Target, a signal transduction histidine kinase from Alphaproteobacteria: MGFDLHGRAVLVVEDDFYLADDTRQFLEDAGAEVLGPVSAAEEALSLLEIRRPDCAVVDVNLGAGPSFGLASALQARGIPFVFLTGYDRDIVPAEFRDVPCLQKPVDPGKVVGAIVTLESGARNYSKK

Starting design, an 89-residue minibinder: SRLVLVLVRVRDADSDRWRTYTVHVPADAGDGDPAARRLRESVESVEEEDGVWTLTVRPGDLIVEAIAPGKVPLSVLLRAAAEVLRRLQ

Folding the sequences together gives this model.
């Protein structure tokens, strides 16, 4: 059974070209518009100045070790997101403990499923 | 010269499904690219809102939006759109 993300814009921030491309394809097959994929936090921040995504997929490590500046920017803007990580979950700072985290290697279908779940939950909470 | 990140969105005119690309274009890009010059003929709108420039062009059966985070010359947006259209051929 397919997921439905029609009308949603999803930002993908991942420096692994094949994972990024596969994730884009699965999101687009679910009806989403994909912003990016981009491989660097600076590019993602520039995209945020252009277009607000409904949610994001953010790799913890974009090539220079764990970094959380982009996650802070997304949180400050109220944009829900999931982490992708090749690290132990304990590396994620306490301020992001409620952010869903998918351990790499990860199937792109699981990434899309996490986004669908996030969108359903975010809509319910944002009404508060 | 400095590079500008431009978001380019493309769809068929009879579809509501966008494909999105990121391209880097020199901030001083002029009208030297023949494909970018031809796209001027297809310009539908140029809008600026909150420091963001959006160019919309309609070449043939496509709708293309080129969007930059800050003020950029129209030639920069046209070059980005032309670059993406080349990739689609």
């Amino acid at each position: 059974m397919g997921f439905d993300l029609h009308g949603r814009a999803v930002l993908v921030v991942e420096d692994d070209f094949y994972l990024a491309d596969d994730t884009r394809q699965f999101l687009e097959d679910a009806g989403a518009e994909v912003l990016g994929p981009v491989s660097a936090a600076e590019e993602a921040l520039s995209l945020l100045e252009i277009r607000r995504p409904d949610c994001a997929v953010v790799d913890v490590n974009l090539g220079a070790g764990p970094s959380f500046g982009l996650a802070s920017a997304l949180q400050a803007r109220g944009i829900p997101f999931v982490f992708l990580t090749g690290y132990d979950r304990d590396i994620v700072p306490a301020e992001f403990r409620d952010v869903p985290c998918l351990q790499k290697p990860v199937d792109p279908g699981k990434v899309v499923g996490a986004i669908v779940t996030l969108e359903s939950g975010a809509r319910n909470y944002s009404k508060k | 010269s400095r590079l500008v990140l431009v978001l380019v969105r493309v769809r068929d005119a009879d579809s509501d499904r966008w494909r999105t690309y990121t391209v880097h274009v020199p901030a001083d890009a002029g009208d030297g690219d023949p494909a970018a010059r031809r796209l001027r003929e297809s310009v539908e709108s140029v809008e600026e809102e909150d420091g963001v420039w959006t160019l919309t062009v309609r070449p043939g059966d496509l709708i293309v939006e080129a969007i930059a985070p800050g003020k950029v010359p129209l030639s920069v947006l046209l070059r980005a759109a032309a670059e993406v259209l080349r990739r689609l051929q």

The site on the target centred on a strand carrying Glu33, Val34 and Leu35, followed by a loop with Gly36 and Val38. One flanking helix supplied Arg24 and Glu28, and another supplied Glu43, Ser46, Leu47, Glu49 and Ile50. His6, Gly31 and Arg51 lay in nearby loops. All structures and binding effects described here were predicted by computation, and none was measured in an experiment.

The starting binder faced the site mainly with its first, second and fifth strands. Each round was made on, and compared with, the best design up to that point, which I call the baseline.

Round 1 examined R19Q, in the binder's second strand. Arg19 lay against the target's Glu28 and formed a salt bridge with it, but also sat near the positive charge of the target's Arg24. Predicted binding was diminished by the substitution. The variant could not be placed reliably on the target, so I can only infer that losing the salt bridge cost more than easing the repulsion returned.

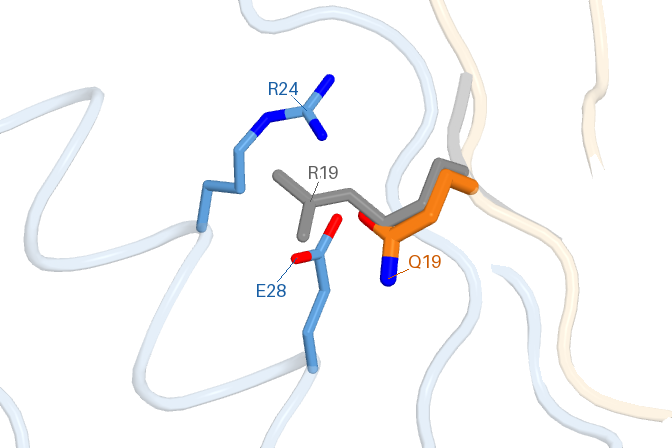
R19Q near the target's Arg24 and Glu28, with the old side chain in gray, the new one in orange and target residues in blue. In every panel, a dashed line is a polar contact in that particular model; only those that persist from model to model count as bonds in the text.

Round 2 made A68M in the fifth strand, where the binder's Ala68 only grazed the target's Ile50. With methionine in place, the binder was expected to bind less well, and no dependable bound structure emerged. Although methionine can suit a hydrophobic neighbour, this position may have lacked room for a long side chain.

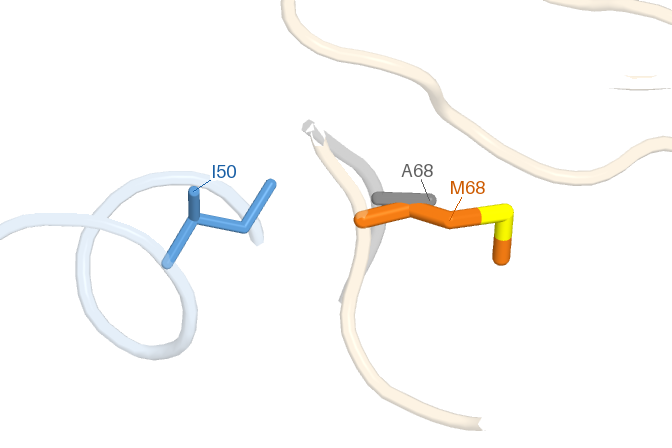
A68M beside the target's Ile50.

Round 3 tried A68Y, replacing the same alanine at the fringe of the target's Ile50 with an aromatic ring. This variant was predicted to lose affinity, and its placement was uncertain. A flexible side chain and a rigid one had now both fared worse, which suggested that size was the problem.

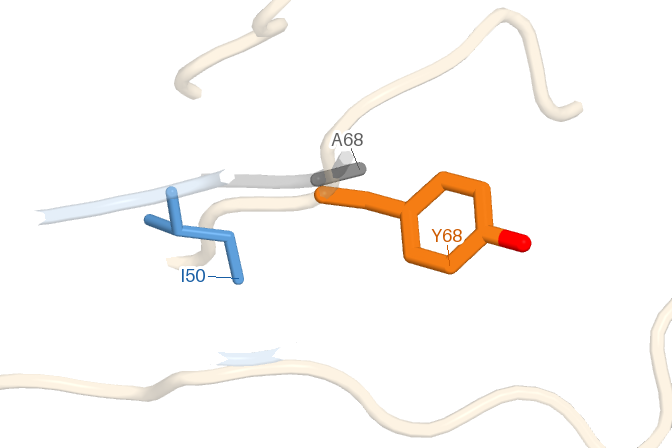
A68Y beside the target's Ile50.

Round 4 examined T20Y in the second strand. The binder's Thr20 made a backbone hydrogen bond to the target's Arg24 and also hydrogen bonded to its Glu33. Modelled binding was weakened, with no trustworthy arrangement of the two chains. Tyrosine keeps a hydroxyl but holds it much farther from the backbone, probably too far for a position so close to the target strand.

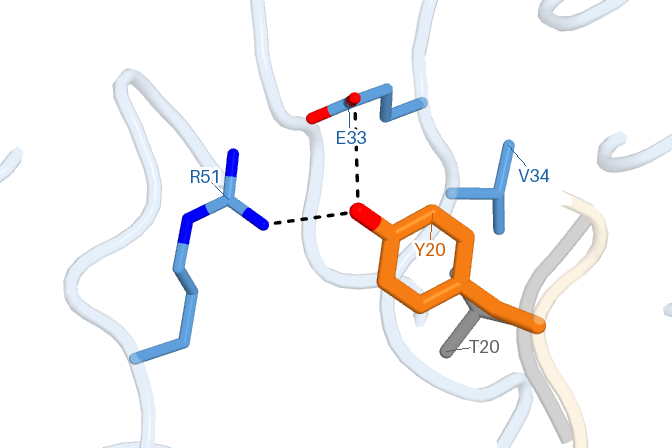
T20Y with the target's Glu33, Val34 and Arg51.

Round 5 made S42T in the binder's first helix, where Ser42 had no lasting contact with the target. With threonine there, the binder was predicted to bind about as well as before. Thr42 also stayed clear of the interface, so the added methyl group presumably had nothing on the target to act on. The substitution was not kept.

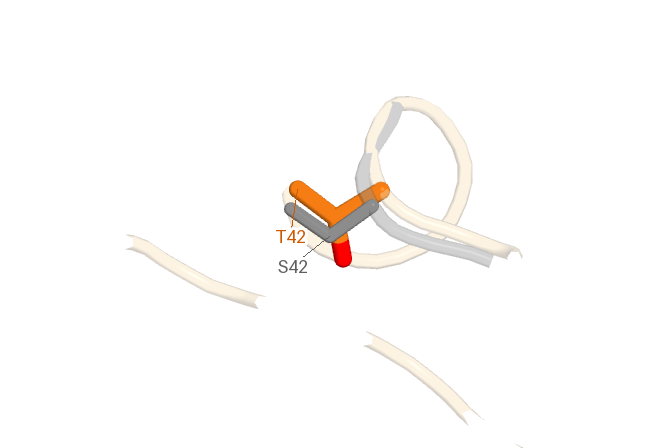
S42T, with no target residue near enough to be drawn.

Round 6 tried V52N in the fourth strand, where the binder's Val52 lightly brushed the target's Glu49 and Ile50. The variant was computed to keep roughly the baseline's affinity and was not carried forward. Asn52 hydrogen bonded to the backbone of both target residues. Such bonds replace ones that the same groups make with water, which may be why they brought no clear gain.

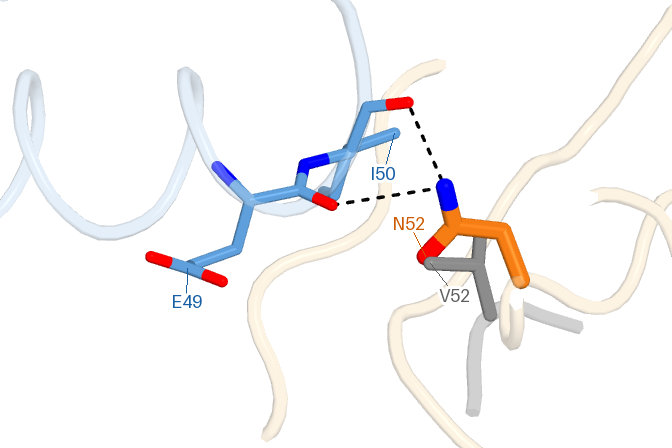
V52N next to the target's Glu49 and Ile50.

Round 7 examined R9A in the first strand. The binder's Arg9 formed a salt bridge with the target's Glu33 while lying close to the target's Arg51. Predicted binding was reduced, and the complex could not be modelled with confidence. Alanine removed both the attraction and the repulsion, and the attraction seemed to have mattered more.

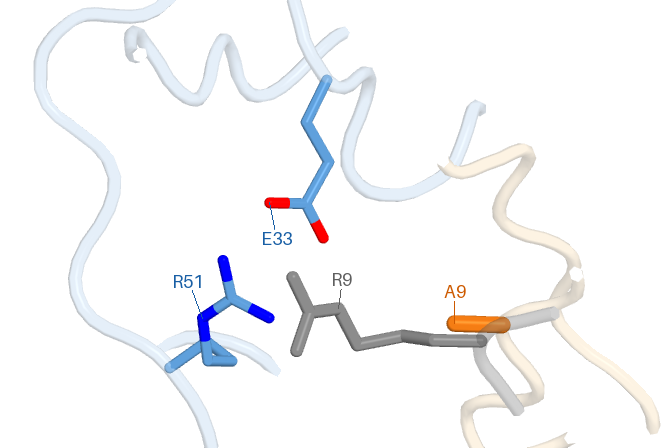
R9A with the target's Glu33 and Arg51.

Round 8 made W18R in a binder loop, where Trp18 had only marginal contact with the target's Glu33. With arginine in place, the binder was expected to bind worse, and it had no well-defined position on the target. The slight original contact did not explain this. The tryptophan may have helped to shape the loop leading into the second strand.

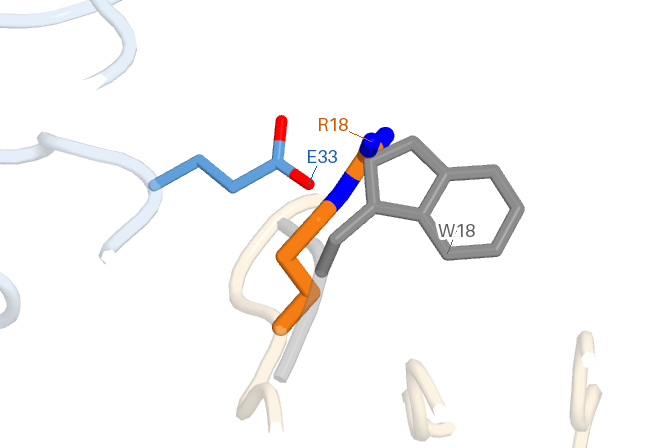
W18R near the target's Glu33.

Round 9 tried R17K in the same loop, where the binder's Arg17 hydrogen bonded to the backbone of the target's Glu28. The variant was predicted to have about the baseline's affinity, so arginine stayed. Lys17 lost that bond and just reached the target's His6, while the binder's Thr22 settled against the target's Gly36. Either the bond was worth little or the new packing offset its loss.

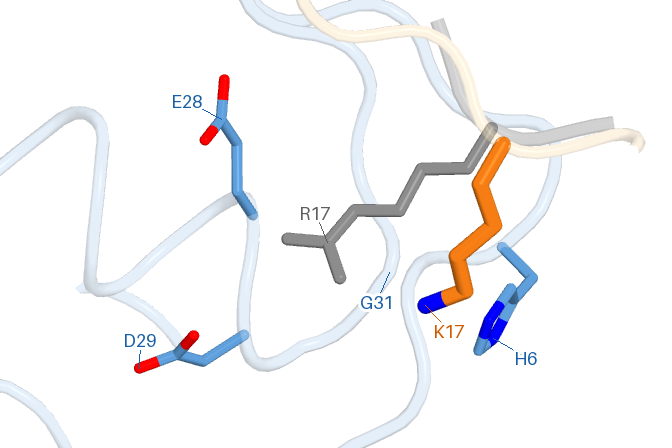
R17K among the target's His6, Glu28, Asp29 and Gly31.

Round 10 examined R9K, returning to the binder arginine that paired with the target's Glu33 near Arg51. Computed binding was diminished, and no reliable complex was obtained. Since lysine and alanine both fell short, a positive charge alone was apparently insufficient. Pairing with Glu33 probably depended on arginine's longer reach or on its flat guanidinium group, which can engage both oxygens of a carboxylate.

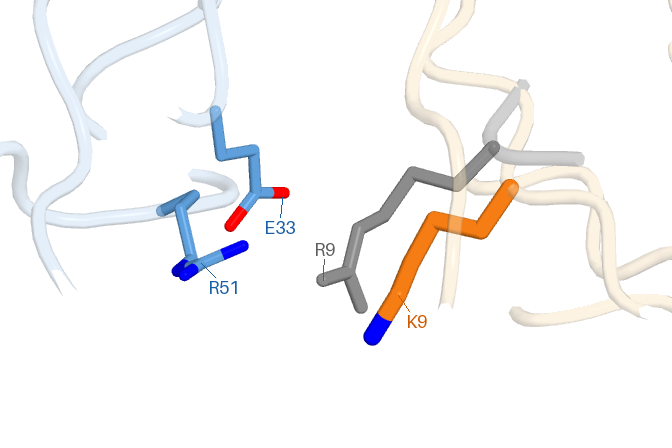
R9K with the target's Glu33 and Arg51.

Round 11 made L7I in the first strand, where the binder's Leu7 rested against the target's Leu47 and Ile50. With isoleucine there, the binder was predicted to bind more weakly, and its docking was uncertain. The two residues share a size and are similarly hydrophobic, so shape was the likely cause. Isoleucine branches nearer the backbone and may have fitted this patch less closely.

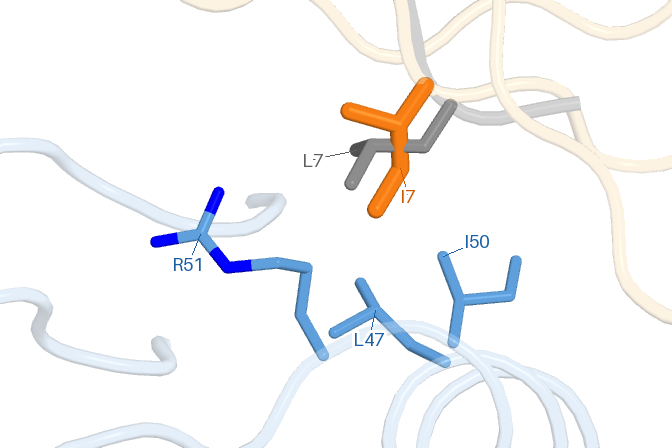
L7I facing the target's Leu47, Ile50 and Arg51.

Round 12 tried T20W, at the binder threonine that bonded to the target's Arg24 and Glu33. The variant was expected to lose affinity, and there was no credible bound structure to inspect. As with tyrosine, the simplest reading was that a large ring crowded the target strand while removing a well-placed hydroxyl.

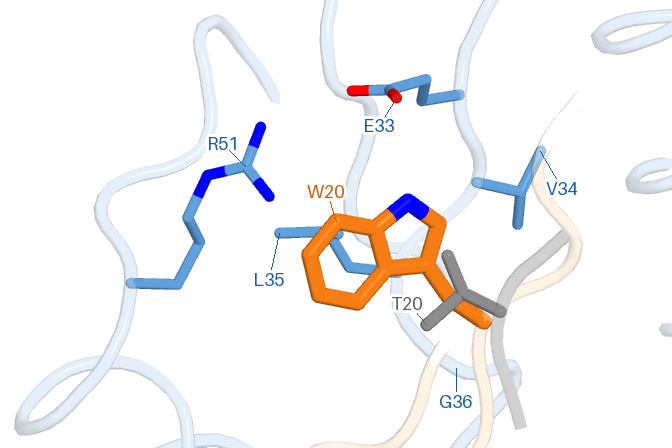
T20W with the target's Glu33, Val34, Leu35, Gly36 and Arg51.

Round 13 examined H24Y in the second strand, where the binder's His24 made only glancing contact with the target's Glu43. Predicted binding was essentially unaffected, and histidine was retained. Tyr24 both lay against Glu43 and hydrogen bonded to it. Taking water away from a carboxylate is costly, and that may have cancelled the benefit of the closer contact.

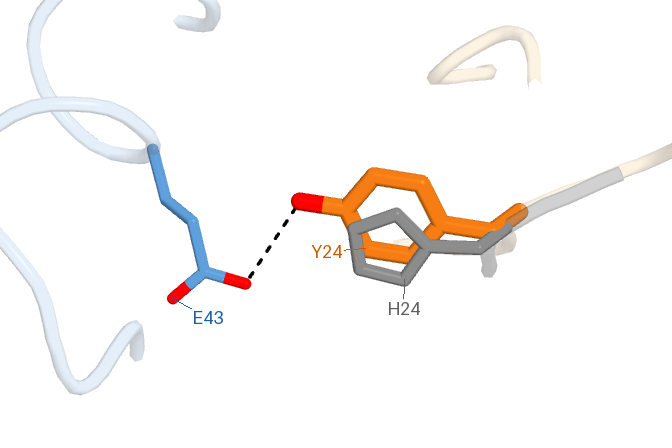
H24Y beside the target's Glu43.

Round 14 made V52R, at the binder valine that skimmed the target's Glu49 and Ile50. With arginine in place, the binder was modelled to bind about the same, leaving the starting design as the baseline. Arg52 leaned on Ile50 and hydrogen bonded to its backbone, but formed no salt bridge with Glu49. Together with the asparagine result, this suggested a tolerant position on the rim of the interface.

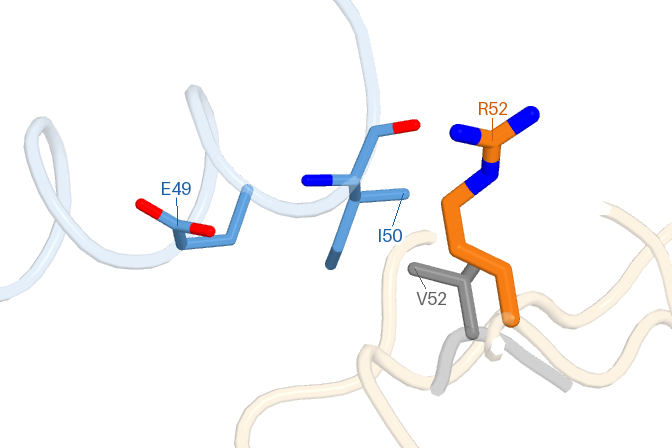
V52R next to the target's Glu49 and Ile50.

Round 15 tried P69K in the fifth strand, where the binder's Pro69 sat against the target's Ile50. The variant was predicted to gain a great deal of affinity and became the baseline. Lys69 lay along the target's Glu49, and in the binder's first strand Leu5 picked up the target's Ile50 and Leu7 its Arg51.

Proline lacks a backbone NH and restricts the shape of a strand, so removing it may have let the sheet seat better. A positive side chain near Glu49 could also have helped, although the modelled contact was packing rather than a salt bridge. This substitution could not separate the two explanations.

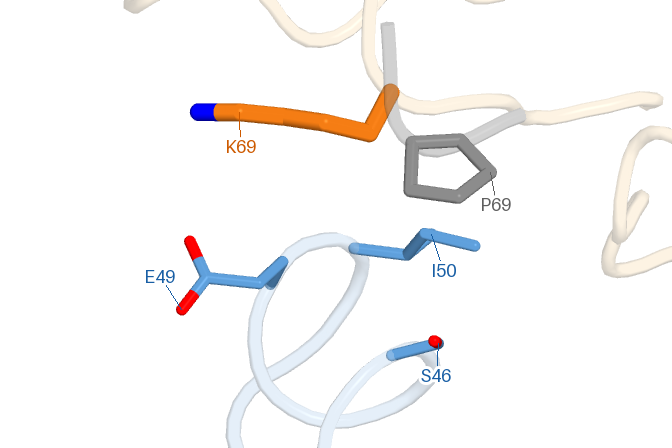
P69K with the target's Ser46, Glu49 and Ile50.

Round 16 examined T20S, which took a methyl group off the binder threonine bonded to the target's Arg24 and Glu33. Predicted binding was enhanced, and the substitution joined P69K in the baseline. Ser20 kept both hydrogen bonds and now also fitted against Glu33. The binder's Leu7 gained contact with the target's Leu35, while its Leu5 drew away from the target's Ser46 and Ile50. A smaller residue that kept the hydroxyl probably allowed a closer approach, consistent with the results for both aromatic rings.

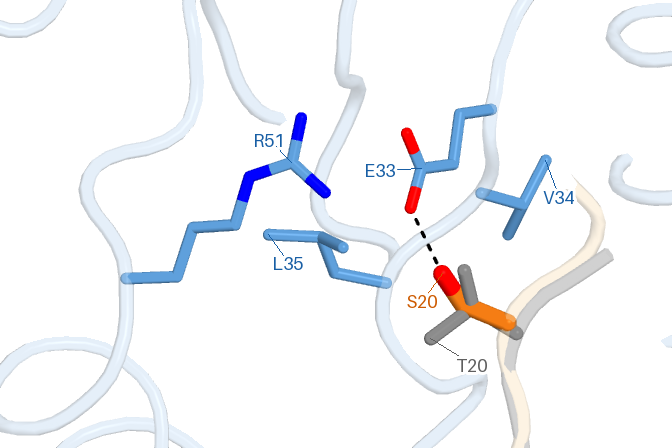
T20S with the target's Glu33, Val34, Leu35 and Arg51.

Round 17 made S20D, replacing the binder serine that bonded to the target's Arg24 and Glu33 and nestled against the latter. With aspartate there, the binder was expected to bind far worse, and no convincing complex was found. Serine stayed. Aspartate is fairly small, but its charged side chain cannot donate a hydrogen bond to Glu33 and would likely have repelled it.

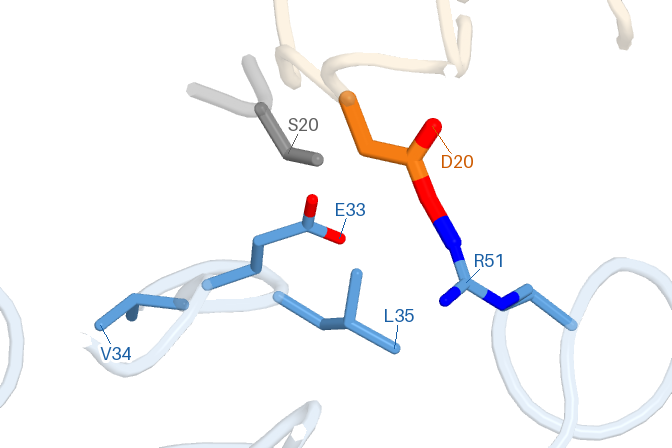
S20D with the target's Glu33, Val34, Leu35 and Arg51.

Round 18 tried T22V in the second strand. In the current baseline, the binder's Thr22 touched the target's Gly36 and Leu47 only lightly. The variant was computed to gain affinity and became the new baseline. Val22 packed against the target's Val38 and Leu47. The target's Glu43 also gained packing from the binder's Leu5 and a hydrogen bond from its His24, while the binder's Leu7 left the target's Leu35. Valine has nearly threonine's shape with a methyl in place of the hydroxyl, which probably suited these nonpolar neighbours better.

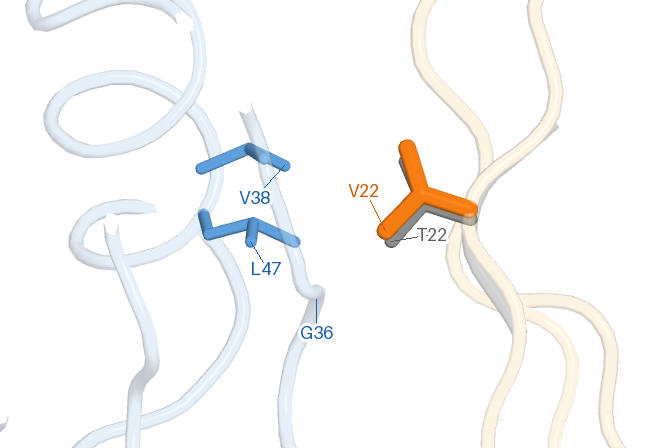
T22V facing the target's Gly36, Val38 and Leu47.

Round 19 examined L7F, at the first-strand leucine that lay on the target's Leu47 and Ile50. Predicted binding was greatly diminished, and leucine was kept. Phe7 held both contacts and added the target's Leu35. However, the binder's Leu5 and Val22 both lost their packing on Leu47, and its Ser20 no longer packed against the target's Glu33. The larger ring seemed to prop the surfaces apart, gaining contact for itself at its neighbours' expense.

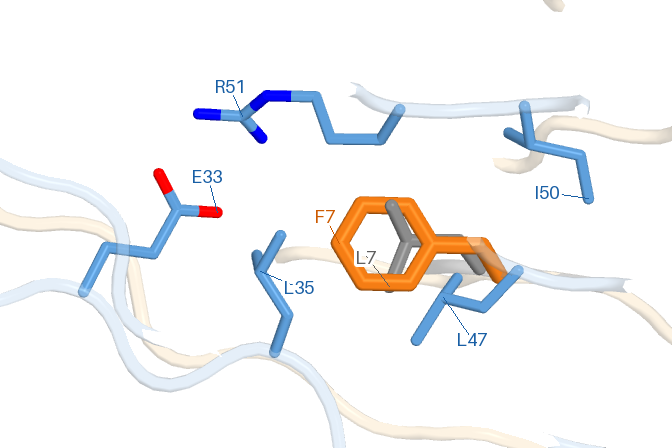
L7F with the target's Glu33, Leu35, Leu47, Ile50 and Arg51.

The best design overall was T20S/T22V/P69K, predicted to bind far better than the start: SRLVLVLVRVRDADSDRWRSYVVHVPADAGDGDPAARRLRESVESVEEEDGVWTLTVRPGDLIVEAIAKGKVPLSVLLRAAAEVLRRLQ

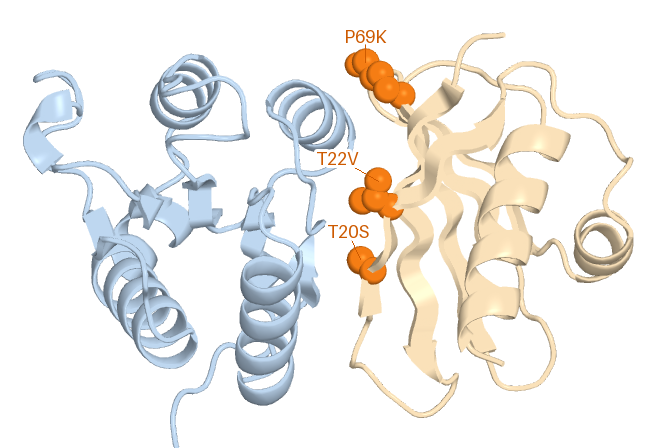
The whole final complex, with the target in pale blue, the binder in pale orange and the side chains changed by T20S/T22V/P69K as orange spheres.

For this target, the predictions favored a sheet that combined close hydrophobic packing with a few well-placed polar groups. The binder's Leu5, Leu7, Val22 and Ile67 covered the patch formed by the target's Val38, Leu47 and Ile50. Binder position 7 did best with leucine and position 22 with nonpolar valine, while Leu5 and Ile67 were never varied. At binder position 69, beside the target's Glu49, lysine in place of proline gave the largest predicted gain.

On the polar side, they favored arginine at binder positions 9 and 19, paired with the target's Glu33 and Glu28 respectively, even with like charges nearby. Binder position 20 called for a small, neutral hydrogen-bond donor to Glu33, with serine the best of those tried.

The changes to avoid in the binder were rings or negative charge at position 20, extra bulk or different branching at 7, large side chains at 68, and exchanging Trp18 for arginine. Substitutions that added hydrogen bonds from positions 24 and 52 left predicted binding about level, so an extra contact was not by itself a sign of a better design.